# Reading the interface of a minibinder and a Tle immunity protein

The target is a Tle cognate immunity protein 4 C-terminal domain-containing protein from Pseudomonadota, possibly just one domain of it: MLNDAFLCLLATLDFPDKYWALCDRFPLVPGSSFAASKKEILAAFEAAGTSIRYDSRDRSFEIESEKIGAIEWKALLVKQRGGLELMISGLGPEGYIGSNFAVLAYEGKRKEDPGFVRSPFSGPPPYPRPSASNPVQLAALVQEFVGLVREIKAALRKCAEAV

The starting binder has 63 residues: MTEEELLKEFKSFLEKVKKTKGGGVTQRFQKMQEFIVQAQDNGFSVEFIKKLMEMYEEAKKER

Binder helices 2 and 3 lie against target strands bearing L76, V78, M87, L91 and Y96, bordered by the target's N-terminus and its R57–D58 loop. All structures and binding outcomes here are computational estimates, and none has been measured. Substitutions are always in the binder, and each variant is compared with the parent sequence, the best design so far.

## 1. K61A and E62I

Is this variant expected to keep, gain or lose binding? It is likely to keep it, so the parent sequence stays. Binder position 61 hydrogen-bonds to target R57 through its backbone, which alanine does as well as lysine. The new isoleucine only grazes that arginine.

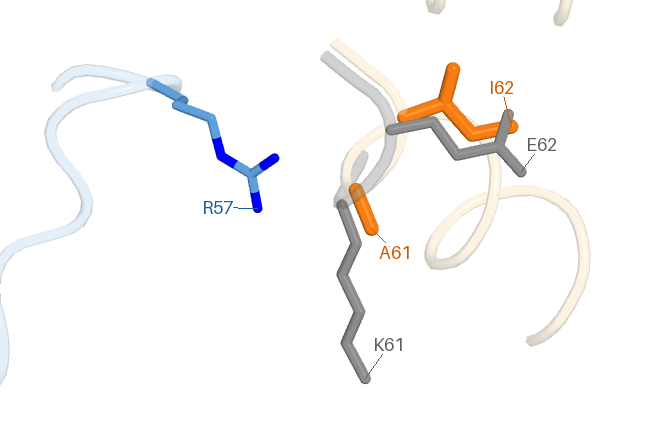
K61A and E62I near target R57, with old side chains in gray, new ones in orange and target residues in blue. The close-ups each come from a single predicted structure, whose polar contacts are dashed; the text counts only contacts that most of the models share.

## 2. I36T, V37A and I49V

If the parent sequence acquires these substitutions, which way does predicted binding move? Probably nowhere, and they are set aside. Binder T36 still rests on target Y96 and binder V49 on target L91, while the alanine nearly loses target M1. This much trimming seems tolerable.

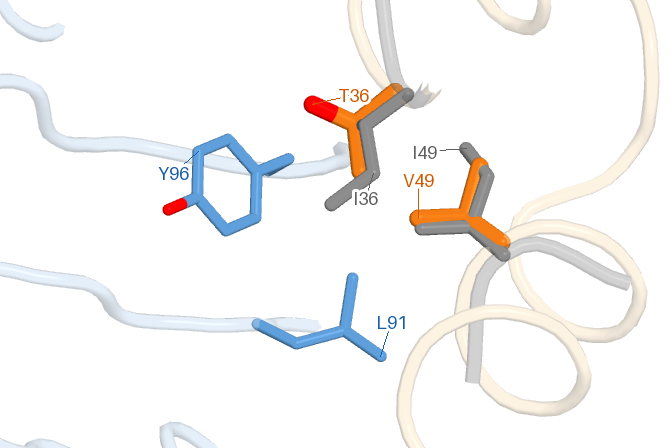
I49V and I36T with target L91 and Y96.

## 3. R28K, Q40F and E57R

Is predicted binding worse or better here? Far worse, with no reliable placement of the binder. In the parent sequence, R28 and E57 form salt bridges with target D58 and K74, and Q40 hydrogen-bonds to the backbone of target Y96. Phenylalanine cannot make that bond, and arginine at 57 could repel the target lysine.

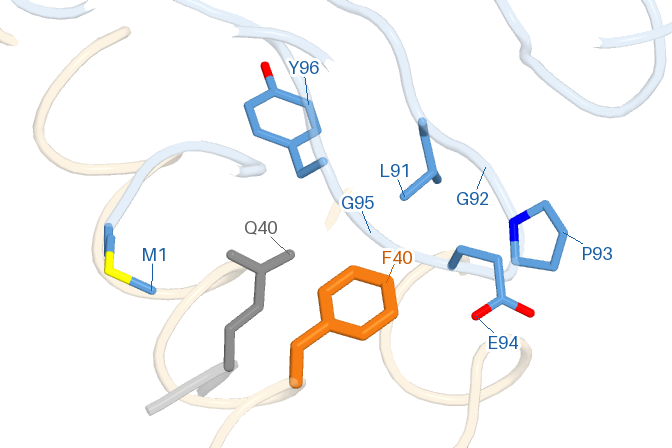
Q40F with target M1 and the stretch from L91 to Y96.

## 4. V25Y, I36M and K60Y

Should we expect binding to hold, rise or fall? It is likely to fall, and the modelled pose becomes uncertain. Tyrosine may be too bulky where binder V25 fits against target D58, S60 and V78. K60Y also removes a salt bridge to target D58, and I36M alters a contact with target Y96.

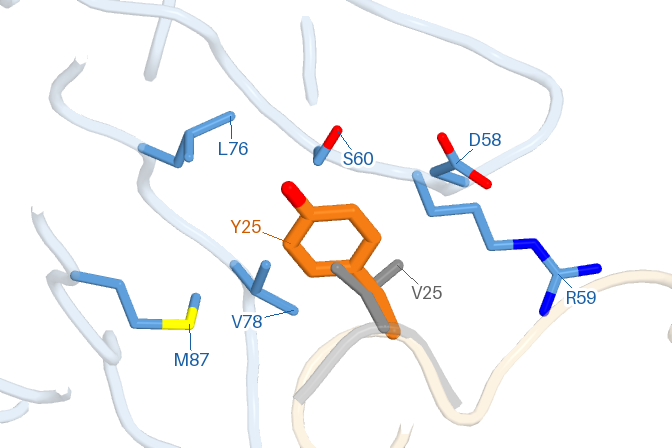
V25Y with target D58, R59, S60, L76, V78 and M87.

## 5. F29G and E57R

Where does predicted binding go with this pair? Sharply downward, and no dependable pose emerges. Glycine removes the ring that covers target L76, M87 and S89, and it tends to destabilize helices. The charge reversal opposite target K74 may contribute too.

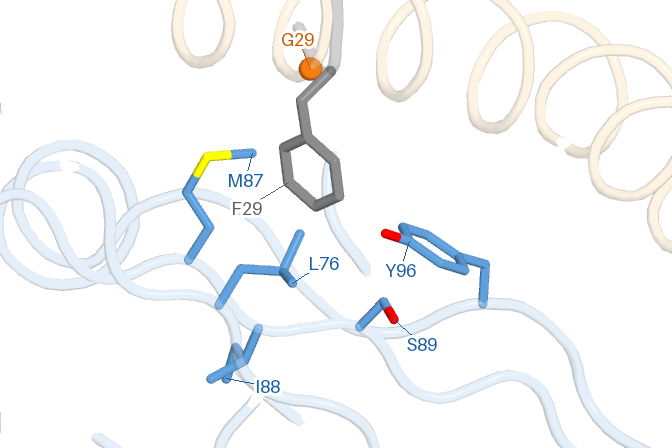
F29G with target L76, M87, I88, S89 and Y96.

## 6. T26V and R63M

Is modelled binding worse or better with these two? Better, and this variant becomes the parent sequence. Binder position 26 trades a hydrogen bond to target Q80 for packing against target Q80, E85 and M87. Methionine at 63 gives up arginine's bonds to target R57 and D58, so the valine's nonpolar contact is the likelier source of the gain.

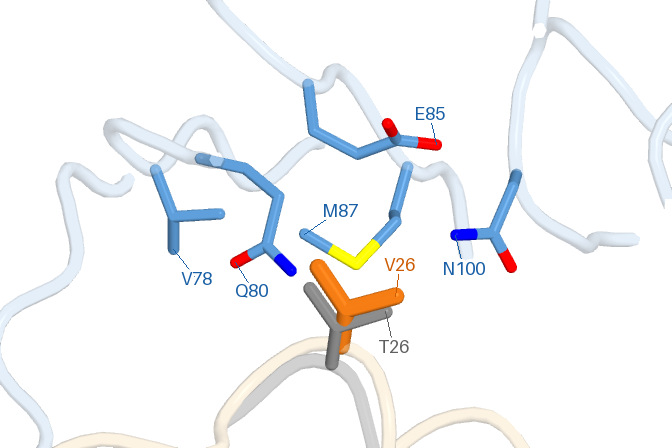
T26V with target V78, Q80, E85, M87 and N100.

## 7. M32F and I49F

Is this variant expected to keep, gain or lose binding? It is likely to lose some. Binder F32 rests on target Y96, which methionine only brushed, and binder F49 reaches target G95 as well as L91. These added contacts do not explain the decline.

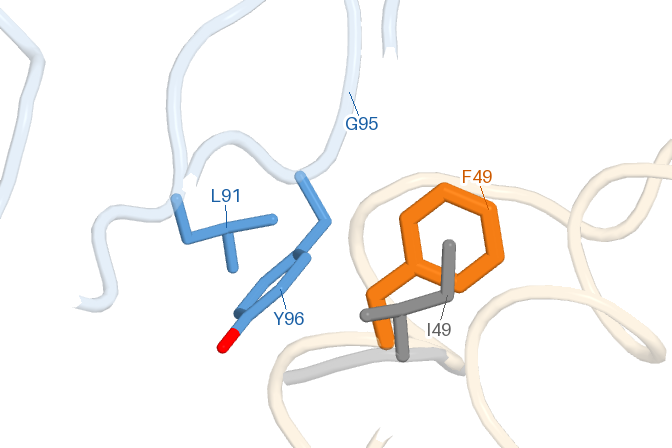
I49F with target L91, G95 and Y96.

## 8. F29A and Q40R

If the parent sequence takes these on, how does predicted binding move? Steeply downward, without a convincing pose. Alanine suits a helix but cannot cover target L76 and M87 as phenylalanine does, which suggests the ring itself matters. Arginine may also disturb binder Q40's bond to the backbone of target Y96.

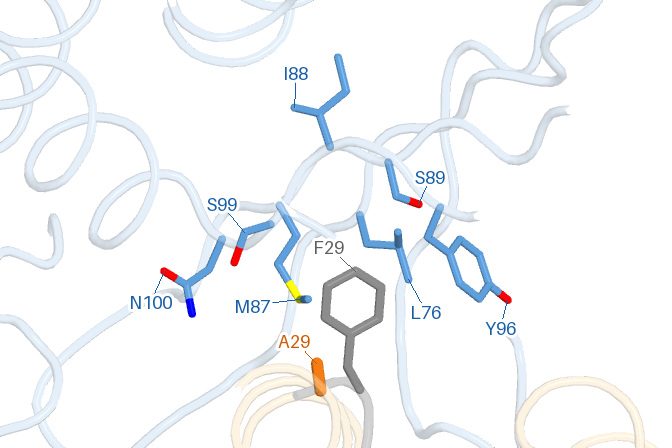
F29A with target L76, M87, I88, S89, Y96, S99 and N100.

## 9. E57Q and K60L

Is predicted binding worse or better now? Worse. The binder's salt bridges from E57 to target K74 and from K60 to target D58 both disappear, leaving only glancing contacts. Glutamine is nearly glutamate's size, so charge is plausibly what these positions supply.

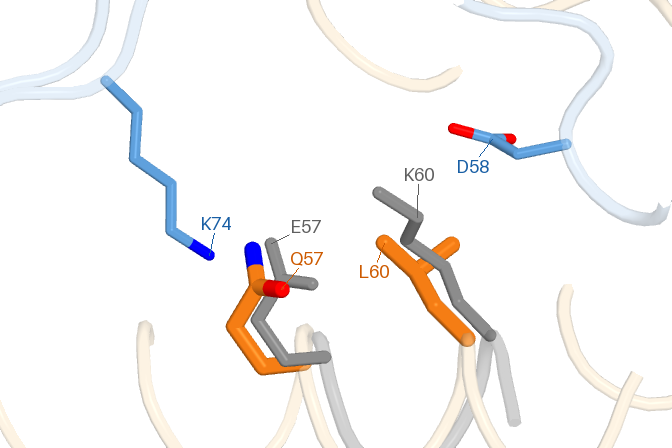
K60L and E57Q with target D58 and K74.

## 10. Q40N and K60A

Should this variant keep, gain or lose binding? A loss is predicted. Asparagine, one carbon shorter than glutamine, no longer bonds to the backbone of target Y96, and alanine leaves target D58. Binder I49 also slips off target L91. Reach appears to matter.

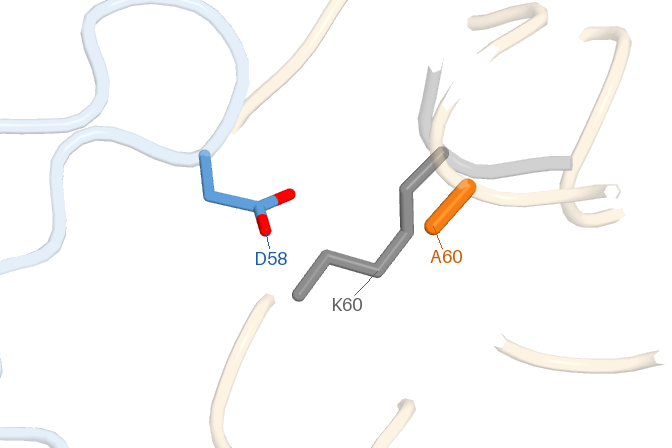
K60A with target D58.

## 11. V25T, F29Y and M63R

Which way do these three move predicted binding? It stays about flat, and the parent sequence is retained. Binder Y29 preserves the ring contact with target L76 and M87 and bonds to the backbone of target I88. Binder T25 bonds to the backbone of target D58, and binder R63 recovers its salt bridge to that residue. The extra polar bonds bring no evident net benefit.

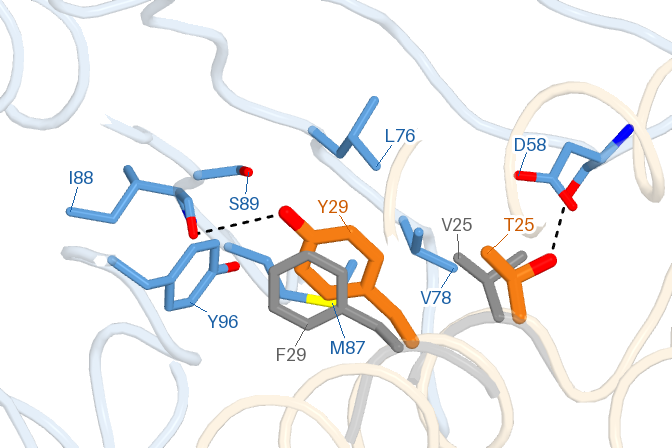
F29Y and V25T with target D58, L76, V78, M87, I88, S89 and Y96.

## 12. G23Q and V37W

Is modelled binding worse or better with this pair? Neither, so it is not carried forward. Tryptophan extends valine's contact with target M1 to target L2 and S99, but binder F29 and Q33 lose their hold on that serine. Binder position 23 still only skims target R59.

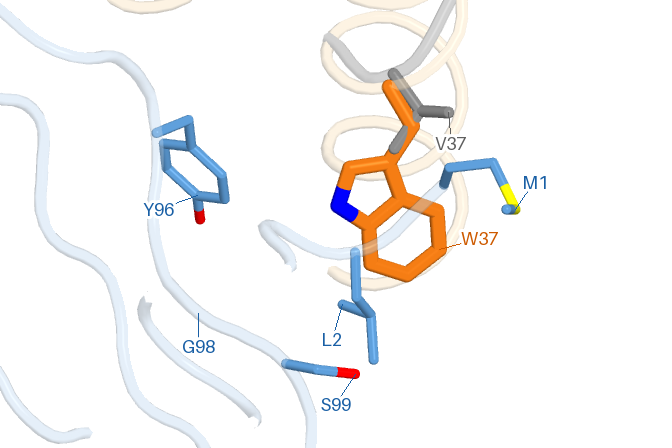
V37W with target M1, L2, Y96, G98 and S99.

## 13. I49V and M53N

Is binding expected to hold, rise or fall? It is likely to fall a long way, and the binder finds no trustworthy pose. Since variant 2 tolerates I49V, suspicion rests on M53N. It puts a short polar group where methionine lies against the hydrophobic faces of target L91 and Y96.

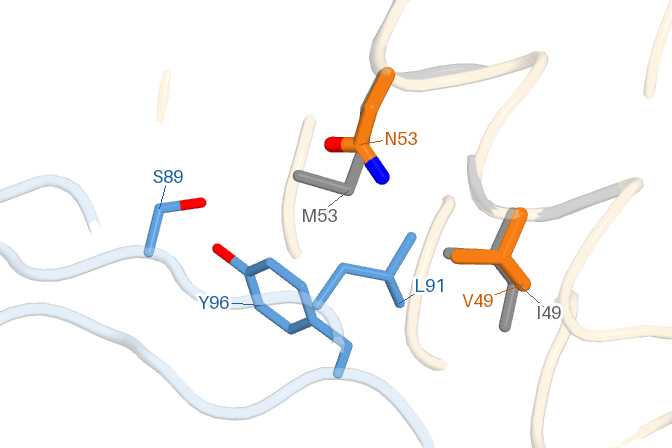
M53N and I49V, laid onto the parent sequence's pose, with target S89, L91 and Y96.

## 14. T20R and V37Y

If the parent sequence acquires these, where does predicted binding go? Upward, making this the new parent sequence. Binder R20 bonds to the backbone of target R57, where threonine had no steady contact. Binder Y37 spreads over target M1, L2 and Y96 and bonds to the backbone of target G98. The tryptophan in variant 12 lacks that bond, but the gain could come from either substitution.

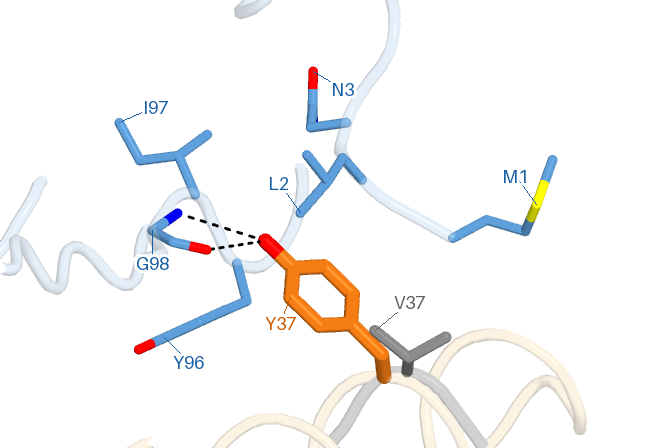
V37Y with target M1, L2, N3, Y96, I97 and G98.

## 15. Q30H and K60N

Is predicted binding worse or better here? Worse. Histidine drops the hydrogen bond and packing that binder Q30 has with target N100. Binder N60 makes only a backbone bond to target R57, probably a poor exchange for lysine's salt bridge to target D58.

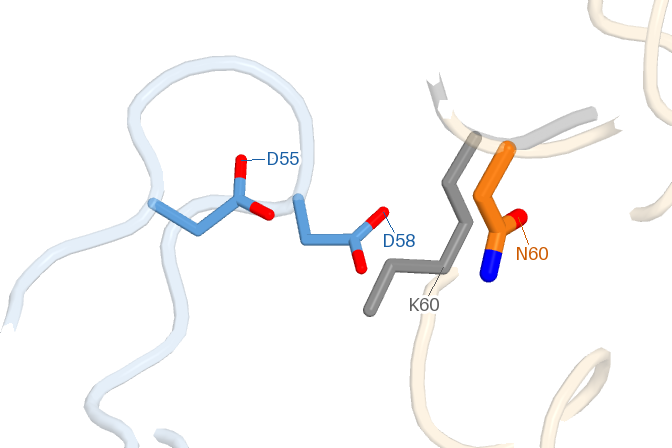
K60N with target D55 and D58.

## 16. V25A, M32R and Q33N

Is this variant expected to keep, gain or lose binding? It is likely to gain, and it becomes the parent sequence. Binder R32 hydrogen-bonds to target S89 and Y96, where methionine had no stable contact. Binder N33 retains target Y96 but releases the backbone of target I88, and binder A25 still touches target D58 and V78. The arginine's new bonds are a plausible cause, though it is not tested alone.

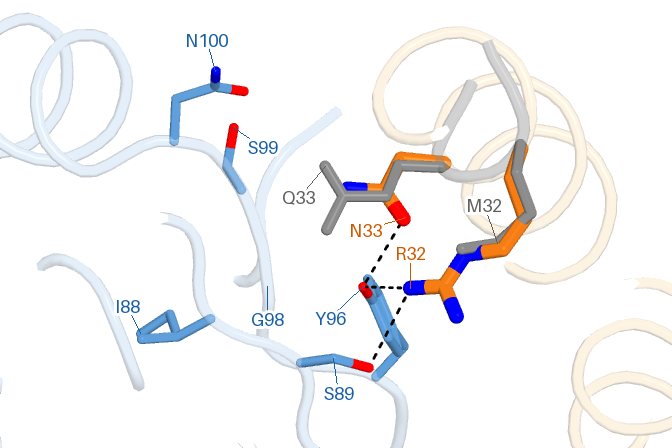
Q33N and M32R with target I88, S89, Y96, G98, S99 and N100.

## 17. A25L, F29R and M63E

How does predicted binding move with these three? Far downward. Binder R29 still reaches target L76 and M87, but sets a charge against nonpolar side chains. It bonds to target S89 while binder R32 loses that partner. Binder L25 keeps alanine's contacts, yet nearby R28 loses its bonds to target D58. Binder E63 barely meets target R57.

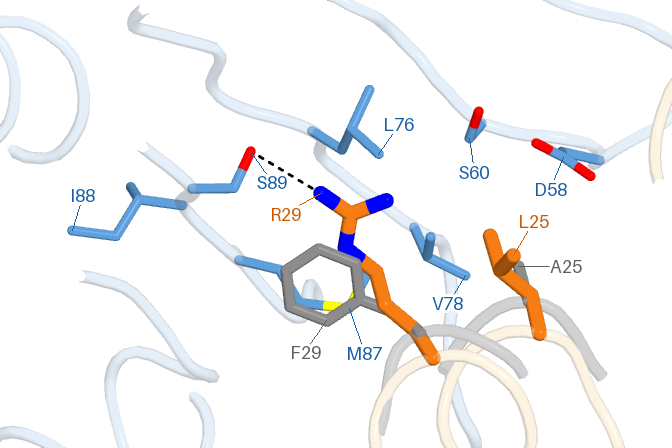
F29R and A25L with target D58, S60, L76, V78, M87, I88 and S89.

## What this target wants

Variant 16 is the best overall, with a confidently modelled interface and far better predicted binding than the start. It carries T20R, V25A, T26V, M32R, Q33N, V37Y and R63M: MTEEELLKEFKSFLEKVKKRKGGGAVQRFQKRNEFIYQAQDNGFSVEFIKKLMEMYEEAKKEM

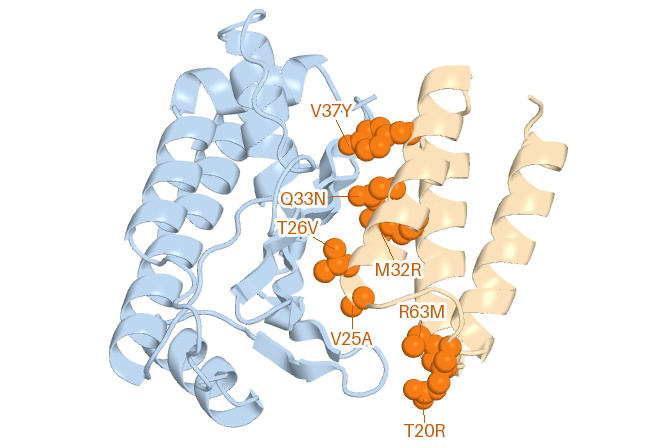
The final complex, with the target pale blue, the binder pale orange and side chains that differ from the start as orange spheres.

Because substitutions arrive in groups, each position's preference is an inference. The predictions favor a hydrophobic center, with phenylalanine or tyrosine at binder position 29 over target L76 and M87, valine at 26, and methionine at 53 against target L91 and Y96. They favor small residues at binder position 25 and isoleucine or valine at 49.

Around that center, they favor hydrogen bonds from binder R32, N33, Y37 and Q40 to target S89, Y96 and G98, with binder Q30 beside target N100. Charges are best kept complementary, with binder R28 and K60 facing target D58 and binder E57 facing target K74.

The predictions argue against shrinking or charging binder position 29, putting a short polar residue at 53, enlarging 25 or 49, and replacing Q40, E57 or K60.